# Mutating a nanobody against DNA polymerase III subunit delta

The target was DNA polymerase III subunit delta from Rhodobacterales, possibly a single domain of it.

Target sequence: MHDLLGLIATINRPRLLVSAARFGAESYDRALHLCRLIGGERPPRFGEAILRLIELESAIEQARVNGAGDYSPARHVAVLSALLGEARLLRAASRLQAVRG

Starting nanobody, numbered sequentially: DVQLVESGGGLVQPGGSLRLSCAASGFTSSIYLMGWFRQAPGKEREFIGAILLSIGRPFYAVSEWGRFTISRDNSKNTLYLQMNSLRPEDTAVYYCAAVRREDIGDFGDYKYWGQGTLVTVSS

The predicted pose of the binder on its target:
């Protein structure tokens, strides 16, 4: 893997958004939340989930920067929370992969 | 399938700059990530950085930040690695790698690799 965690780490957003996202990530549950954000009937694998969340977050960020009327801070926080949650899951899975490997 | 061909390697003096290119061909429409790796003699292959093609956002290994820049052309079929302030320890074979959307696993493994281009940094 090379290096979806690094891609997430390059995301640079206002402190209030990041703080809210870190708080929301504490209650993030991929079974309950992920499909509502990115669609589909069941959660994809971590790599696909992270990449689709990054694409979605990028579109939301463009709406924020451009002052678009459909920008939702709550939705932005939810997507960022999911990204942080998926990153935690990927770190845990990567440690198990390295032990086995 | 996807084919990757690196070019732009060669001999360069310490402190110099070099721009590597990676041309992608074949079934390129589903390429999702493209990245650069390098392997110095006697060392393991090292990740340099990659770009998520859908949004054009590059990201880098922490150790490589600052001297190397990844970019692409508007067609999204060519990836570049701009290397500045080169040092002898940058001497390596540089590889381009890619993965299609359909091939993404839990860890984002790259499935397609070029043959590599040699960069030698020496007086």
């Amino acid at each position: 893997m090379h290096d979806l965690l690094g891609l997430i780490a390059t995301i640079n957003r206002p402190r209030l958004l990041v703080s809210a996202a870190r708080f929301g990530a504490e209650s993030y549950d991929r079974a309950l939340h992920l499909c509502r954000l990115i669609g589909g009937e069941r959660p994809p694998r971590f790599g696909e989930a992270i990449l689709r969340l990054i694409e979605l977050e990028s579109a939301i960020e463009q709406a924020r920067v451009n002052g678009a009327g459909d920008y939702s801070p709550a939705r932005h926080v939810a997507v960022l929370s999911a990204l942080l949650g998926e990153a935690r899951l990927l770190r845990a899975a990567s440690r198990l992969q390295a032990v086995r490997g | 399938d996807v084919q990757l061909v690196e070019s732009g390697g060669g001999l360069v003096q310490p402190g110099g700059s070099l721009r590597l290119s990676c041309a992608a061909s074949g079934f390129t429409s589903s390429i999702y990530l493209m990245g650069w790796f390098r392997q110095a003699p006697g060392k393991e292959r090292e990740f340099i950085g990659a770009i998520l093609l859908s949004i054009g956002r590059p990201f880098y290994a922490v150790s490589e930040w600052g001297r190397f820049t990844i970019s692409r052309d508007n067609s999204k079929n060519t990836l570049y690695l701009q290397m500045n302030s080169l040092r002898p320890e940058d001497t390596a074979v540089y590889y381009c790698a890619a993965v299609r959307r359909e091939d993404i696993g839990d860890f984002g493994d790259y499935k397609y690799w070029g043959q590599g281009t040699l960069v030698t940094v020496s007086s």

All structures and outcomes here were predicted by computation, and none was tested experimentally.

## E to H at position 102

The binder's E102, in CDR3, had no steady contact with the target. Swapping in histidine gave a weaker predicted binder. The variant could not be placed reliably on the target, leaving the loss unexplained.

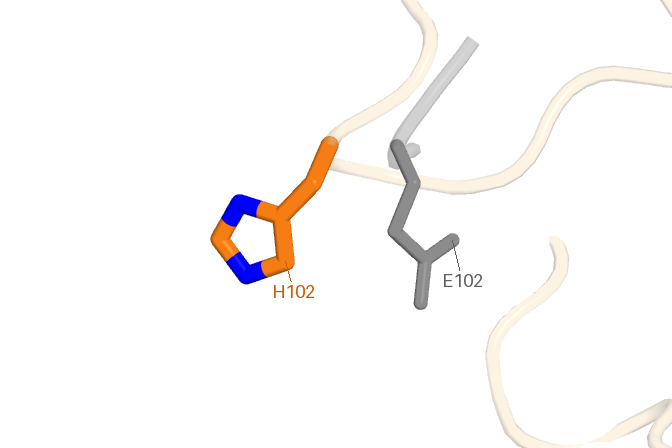
E to H at position 102, with no target residue near enough to draw; close-ups show old side chains in gray, new ones in orange and target residues in blue. Each close-up shows one of several predicted models, with close polar atoms joined by dashes; the text follows the consensus of the predictions, so the two can differ.

## G to H at position 105

In CDR3, G105 grazed the target's G47 and E48. Introducing histidine lowered the predicted affinity. No convincing arrangement of the complex emerged; the loop may have needed glycine's small size or flexibility.

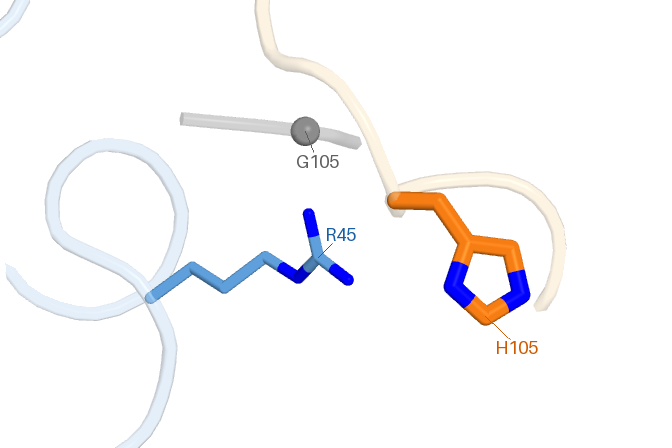
G to H at position 105, beside the target's R45.

## F to M at position 59

F59, in CDR2, rested on the target's D3, G6 and L7. With methionine, the binder's modelled hold tightened, and this variant became the current lead.

M59 lay against target L7 and T10. Nearby contacts shifted, with binder L33 reaching target L7 and binder R57 no longer close to the similarly positive target R13. A flexible side chain may have let the surfaces settle together more comfortably.

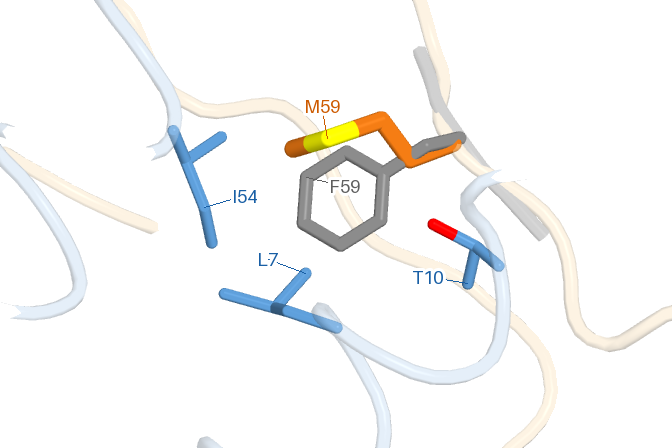
F to M at position 59, with target L7, T10 and I54, and the old binder overlaid on the new pose.

## L to N at position 52

CDR2's L52 leaned against the target's E55. The asparagine variant was expected to bind far less tightly than the current lead. Its placement was uncertain, but a polar amide probably suited the nearby hydrophobic target residues L51 and I54 poorly.

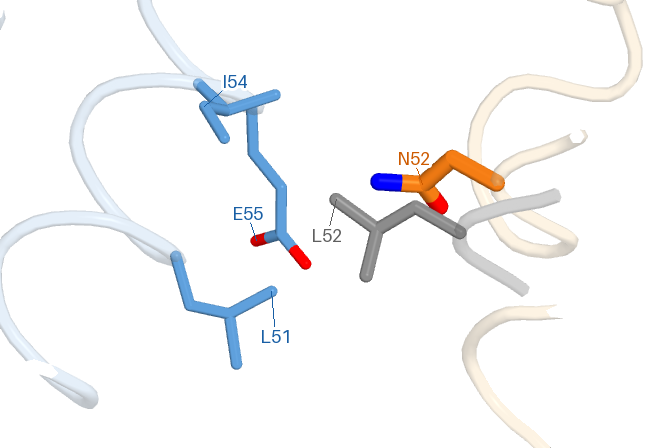
L to N at position 52, with target L51, I54 and E55.

## I to V at position 104

This trial shortened CDR3's I104, which touched target G47, E48 and L51, to valine. Predicted binding was enhanced, and the mutation was kept. V104 reached the same residues with one carbon fewer, so the contacts offered no clear explanation, though a smaller side chain may have fitted more easily.

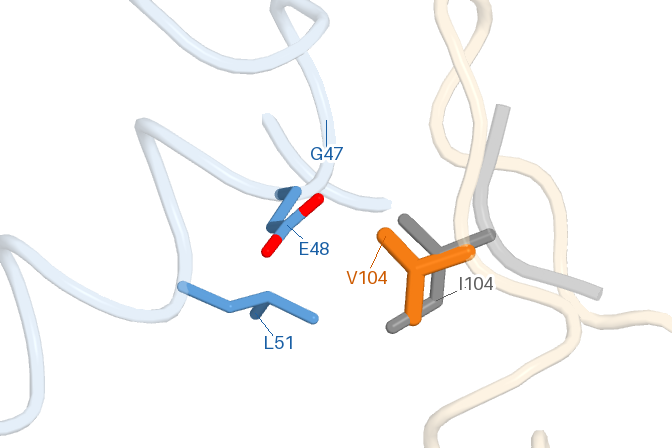
I to V at position 104, with target G47, E48 and L51.

## L to F at position 33

L33, in CDR1, contacted the target's L7. When it became phenylalanine, the binder was predicted to bind far worse. No dependable model of the complex resulted; the ring may have been too bulky.

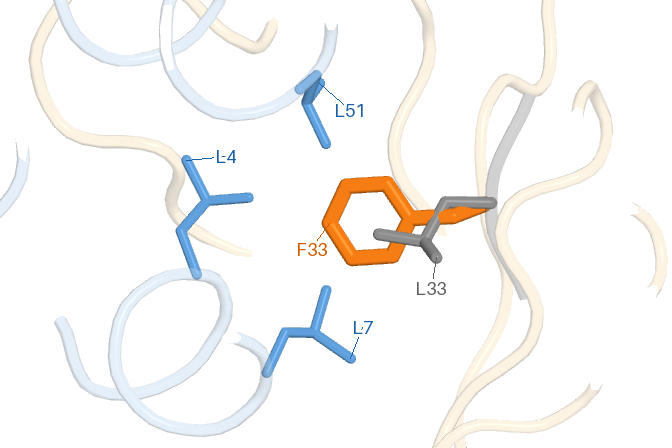
L to F at position 33, with target L4, L7 and L51.

## L to D at position 33

The current lead still had L33 against target L7. Swapping in aspartate left a much weaker predicted binder, again without a reliable placement. Burying a charge among the target's leucines would probably be costly. Together, the two substitutions suggested a need for both moderate size and hydrophobicity.

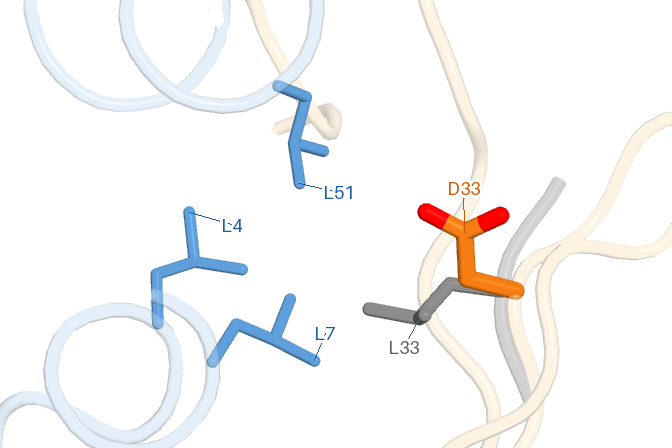
L to D at position 33, overlaid on the earlier design's pose, with target L4, L7 and L51.

## F to Q at position 107

CDR3's F107 sat against the target's Q97. Introducing glutamine kept the computed affinity about the same, and the mutation was not retained.

Q107 hydrogen-bonded to target Q97 and, through a backbone interaction, to target H2. Binder Y110 gained contact with target L4, while binder D106 lost its salt bridge to target R45. These changes may have cancelled out.

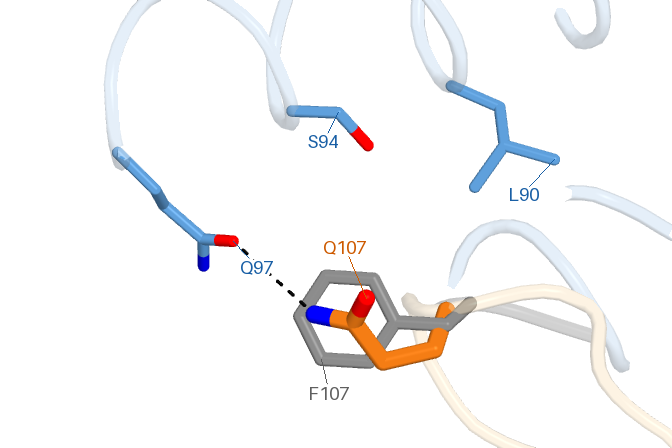
F to Q at position 107, with target L90, S94 and Q97.

## L to F at position 52

The binder's L52 still touched target E55. With phenylalanine there, the predicted hold loosened sharply.

F52 reached target L51, I54 and E55, but binder L33 and S54 lost their packing against target L7 and E55, and binder R57 lost its hydrogen bond to target S58. The ring seemed to gain contacts at its neighbors' expense.

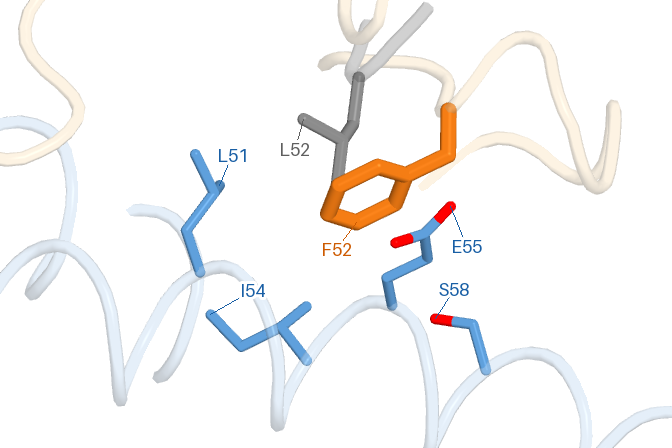
L to F at position 52, with target L51, I54, E55 and S58.

## G to I at position 108

G108, in CDR3, shared a backbone-to-backbone hydrogen bond with the target's L4. The isoleucine variant was predicted to bind more tightly than the current lead, and replaced it.

I108 nestled against target L4 and L51, while binder G105 and D106 gained backbone hydrogen bonds to target E48 and G47. Covering hydrophobic surface and seating the loop probably outweighed losses elsewhere, including binder L33's contact with target L7.

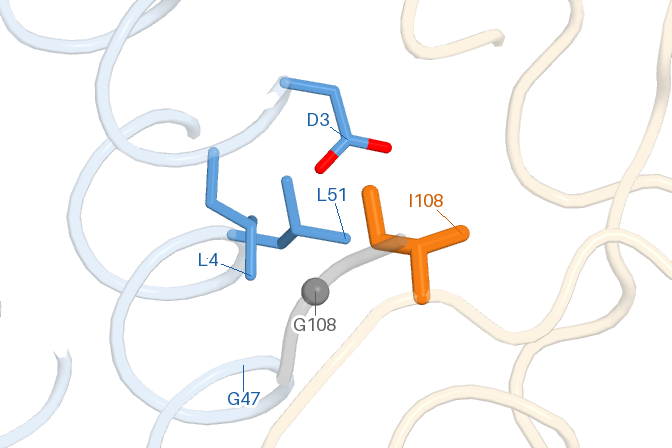
G to I at position 108, with target D3, L4, G47 and L51.

## R to K at position 101

Here lysine replaced CDR3's R101, which formed a salt bridge with target E55 but lay near the positive target R52. Modelled binding was essentially unaffected, and arginine stayed. K101 made no lasting contact, so losing the attraction may have been offset by losing the repulsion.

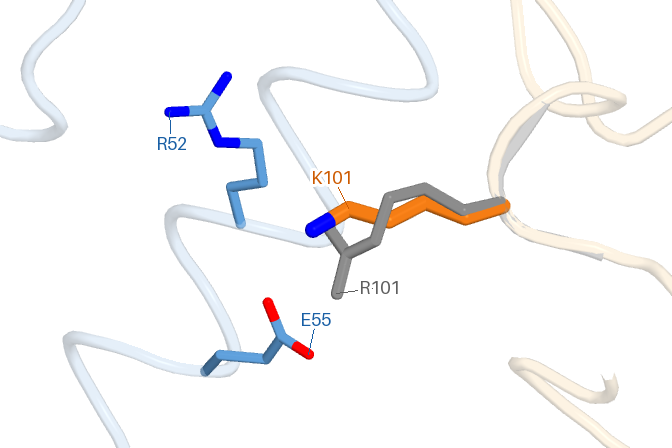
R to K at position 101, with target R52 and E55.

## Y to M at position 110

CDR3's Y110 both pressed against the target's D3 and hydrogen-bonded to it. Once it became methionine, the binder was expected to bind worse. M110 had no consistent target contact. Extra packing by binder F107 and I108 apparently could not replace the tyrosine's ring and hydroxyl.

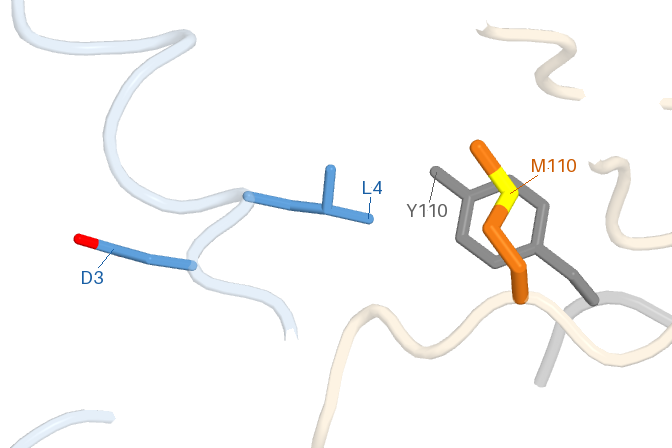
Y to M at position 110, with target D3 and L4.

## R to N at position 57

In CDR2, R57 hydrogen-bonded to the target's S58. Swapping in asparagine gave predicted binding much like the current lead's, and arginine was retained. N57 found no steady partner, suggesting that the bond had contributed little overall.

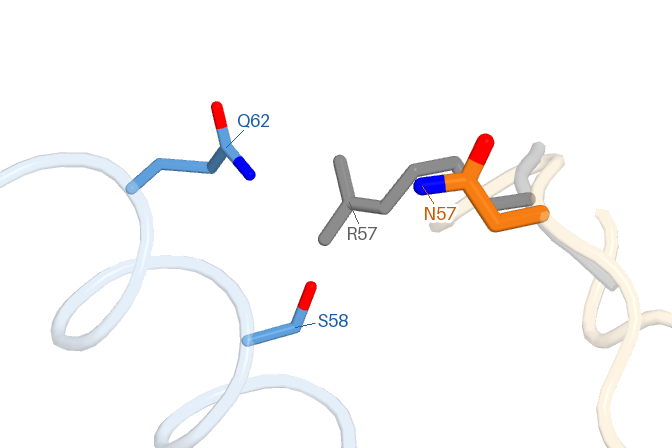
R to N at position 57, with target S58 and Q62.

## P to I at position 58

CDR2's P58 made no persistent contact with the target. Introducing isoleucine greatly raised the predicted affinity, and the mutation joined the current lead.

I58 only brushed target T10, hardly enough to explain the gain. Elsewhere, binder L52 and R57 picked up target L7, framework residue F47 traded target L7 for H2, and some packing against target L51 and I54 disappeared. Removing proline's backbone constraint may have allowed CDR2 to reseat.

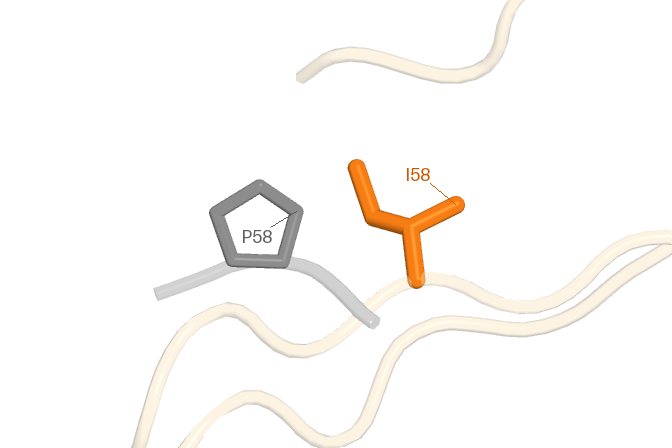
P to I at position 58, with no target residue close enough to show.

## V to L at position 104

The binder's V104 sat against target G47, E48 and L51. With leucine, the computed hold became far looser.

L104 kept E48 and L51 but lost G47, and binder I55 and R57 lost contact with target S58 and T10, respectively. Valine and isoleucine branch next to the backbone; leucine branches farther out, which may have disturbed the fit.

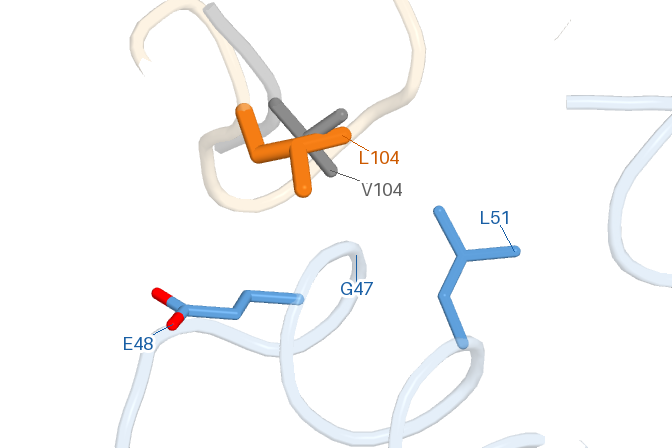
V to L at position 104, with target G47, E48 and L51.

## L to F at position 52, in a new background

By now, binder L52 touched target L7, L51 and I54. The phenylalanine variant was predicted to bind far less tightly than the current lead.

F52 kept those contacts and added target E55, but binder S54 lost its packing there, binder F47 left target H2, and binder R57 lost a hydrogen bond to target T10. Again, the ring probably displaced its neighbors.

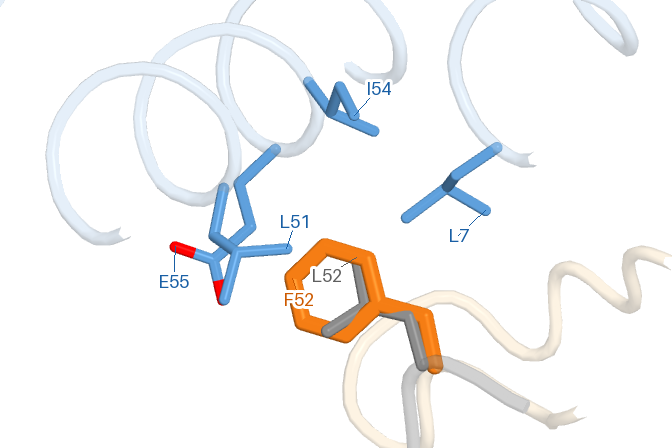
L to F at position 52, with target L7, L51, I54 and E55.

## The resulting design

The best design combined F to M at position 59, I to V at position 104, G to I at position 108 and P to I at position 58. It was predicted to bind far better than the starting nanobody, with a confidently modelled interface.

Final sequence: DVQLVESGGGLVQPGGSLRLSCAASGFTSSIYLMGWFRQAPGKEREFIGAILLSIGRIMYAVSEWGRFTISRDNSKNTLYLQMNSLRPEDTAVYYCAAVRREDVGDFIDYKYWGQGTLVTVSS

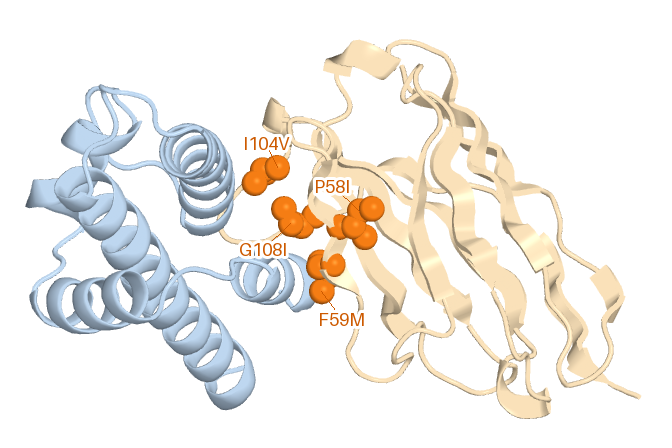
The final complex, with the target pale blue, the binder pale orange and side chains that differ from the start as orange spheres.

## What this target wants from a binder

The predictions favored carefully sized aliphatic side chains against the target's helical surface around L4, L7, L51 and I54. In the binder, that meant leucine at 33 and 52, methionine at 59, valine at 104 and isoleucine at 108. Isoleucine at 58 helped greatly, perhaps indirectly.

Polar contacts surrounded this patch. Binder Y32, S54 and R101 engaged target E55, binder Y110 held target D3, and binder G105 and D106 bonded to the target backbone from F46 to E48. Binder positions 57, 101 and 107 tolerated the polar replacements tried.

The predictions argued against phenylalanine at binder positions 33 and 52, aspartate at 33, asparagine at 52, leucine at 104, histidine at 102 or 105, and methionine at 110. Overall, they favored side chains that fitted with their neighbors over those that merely touched more of the target.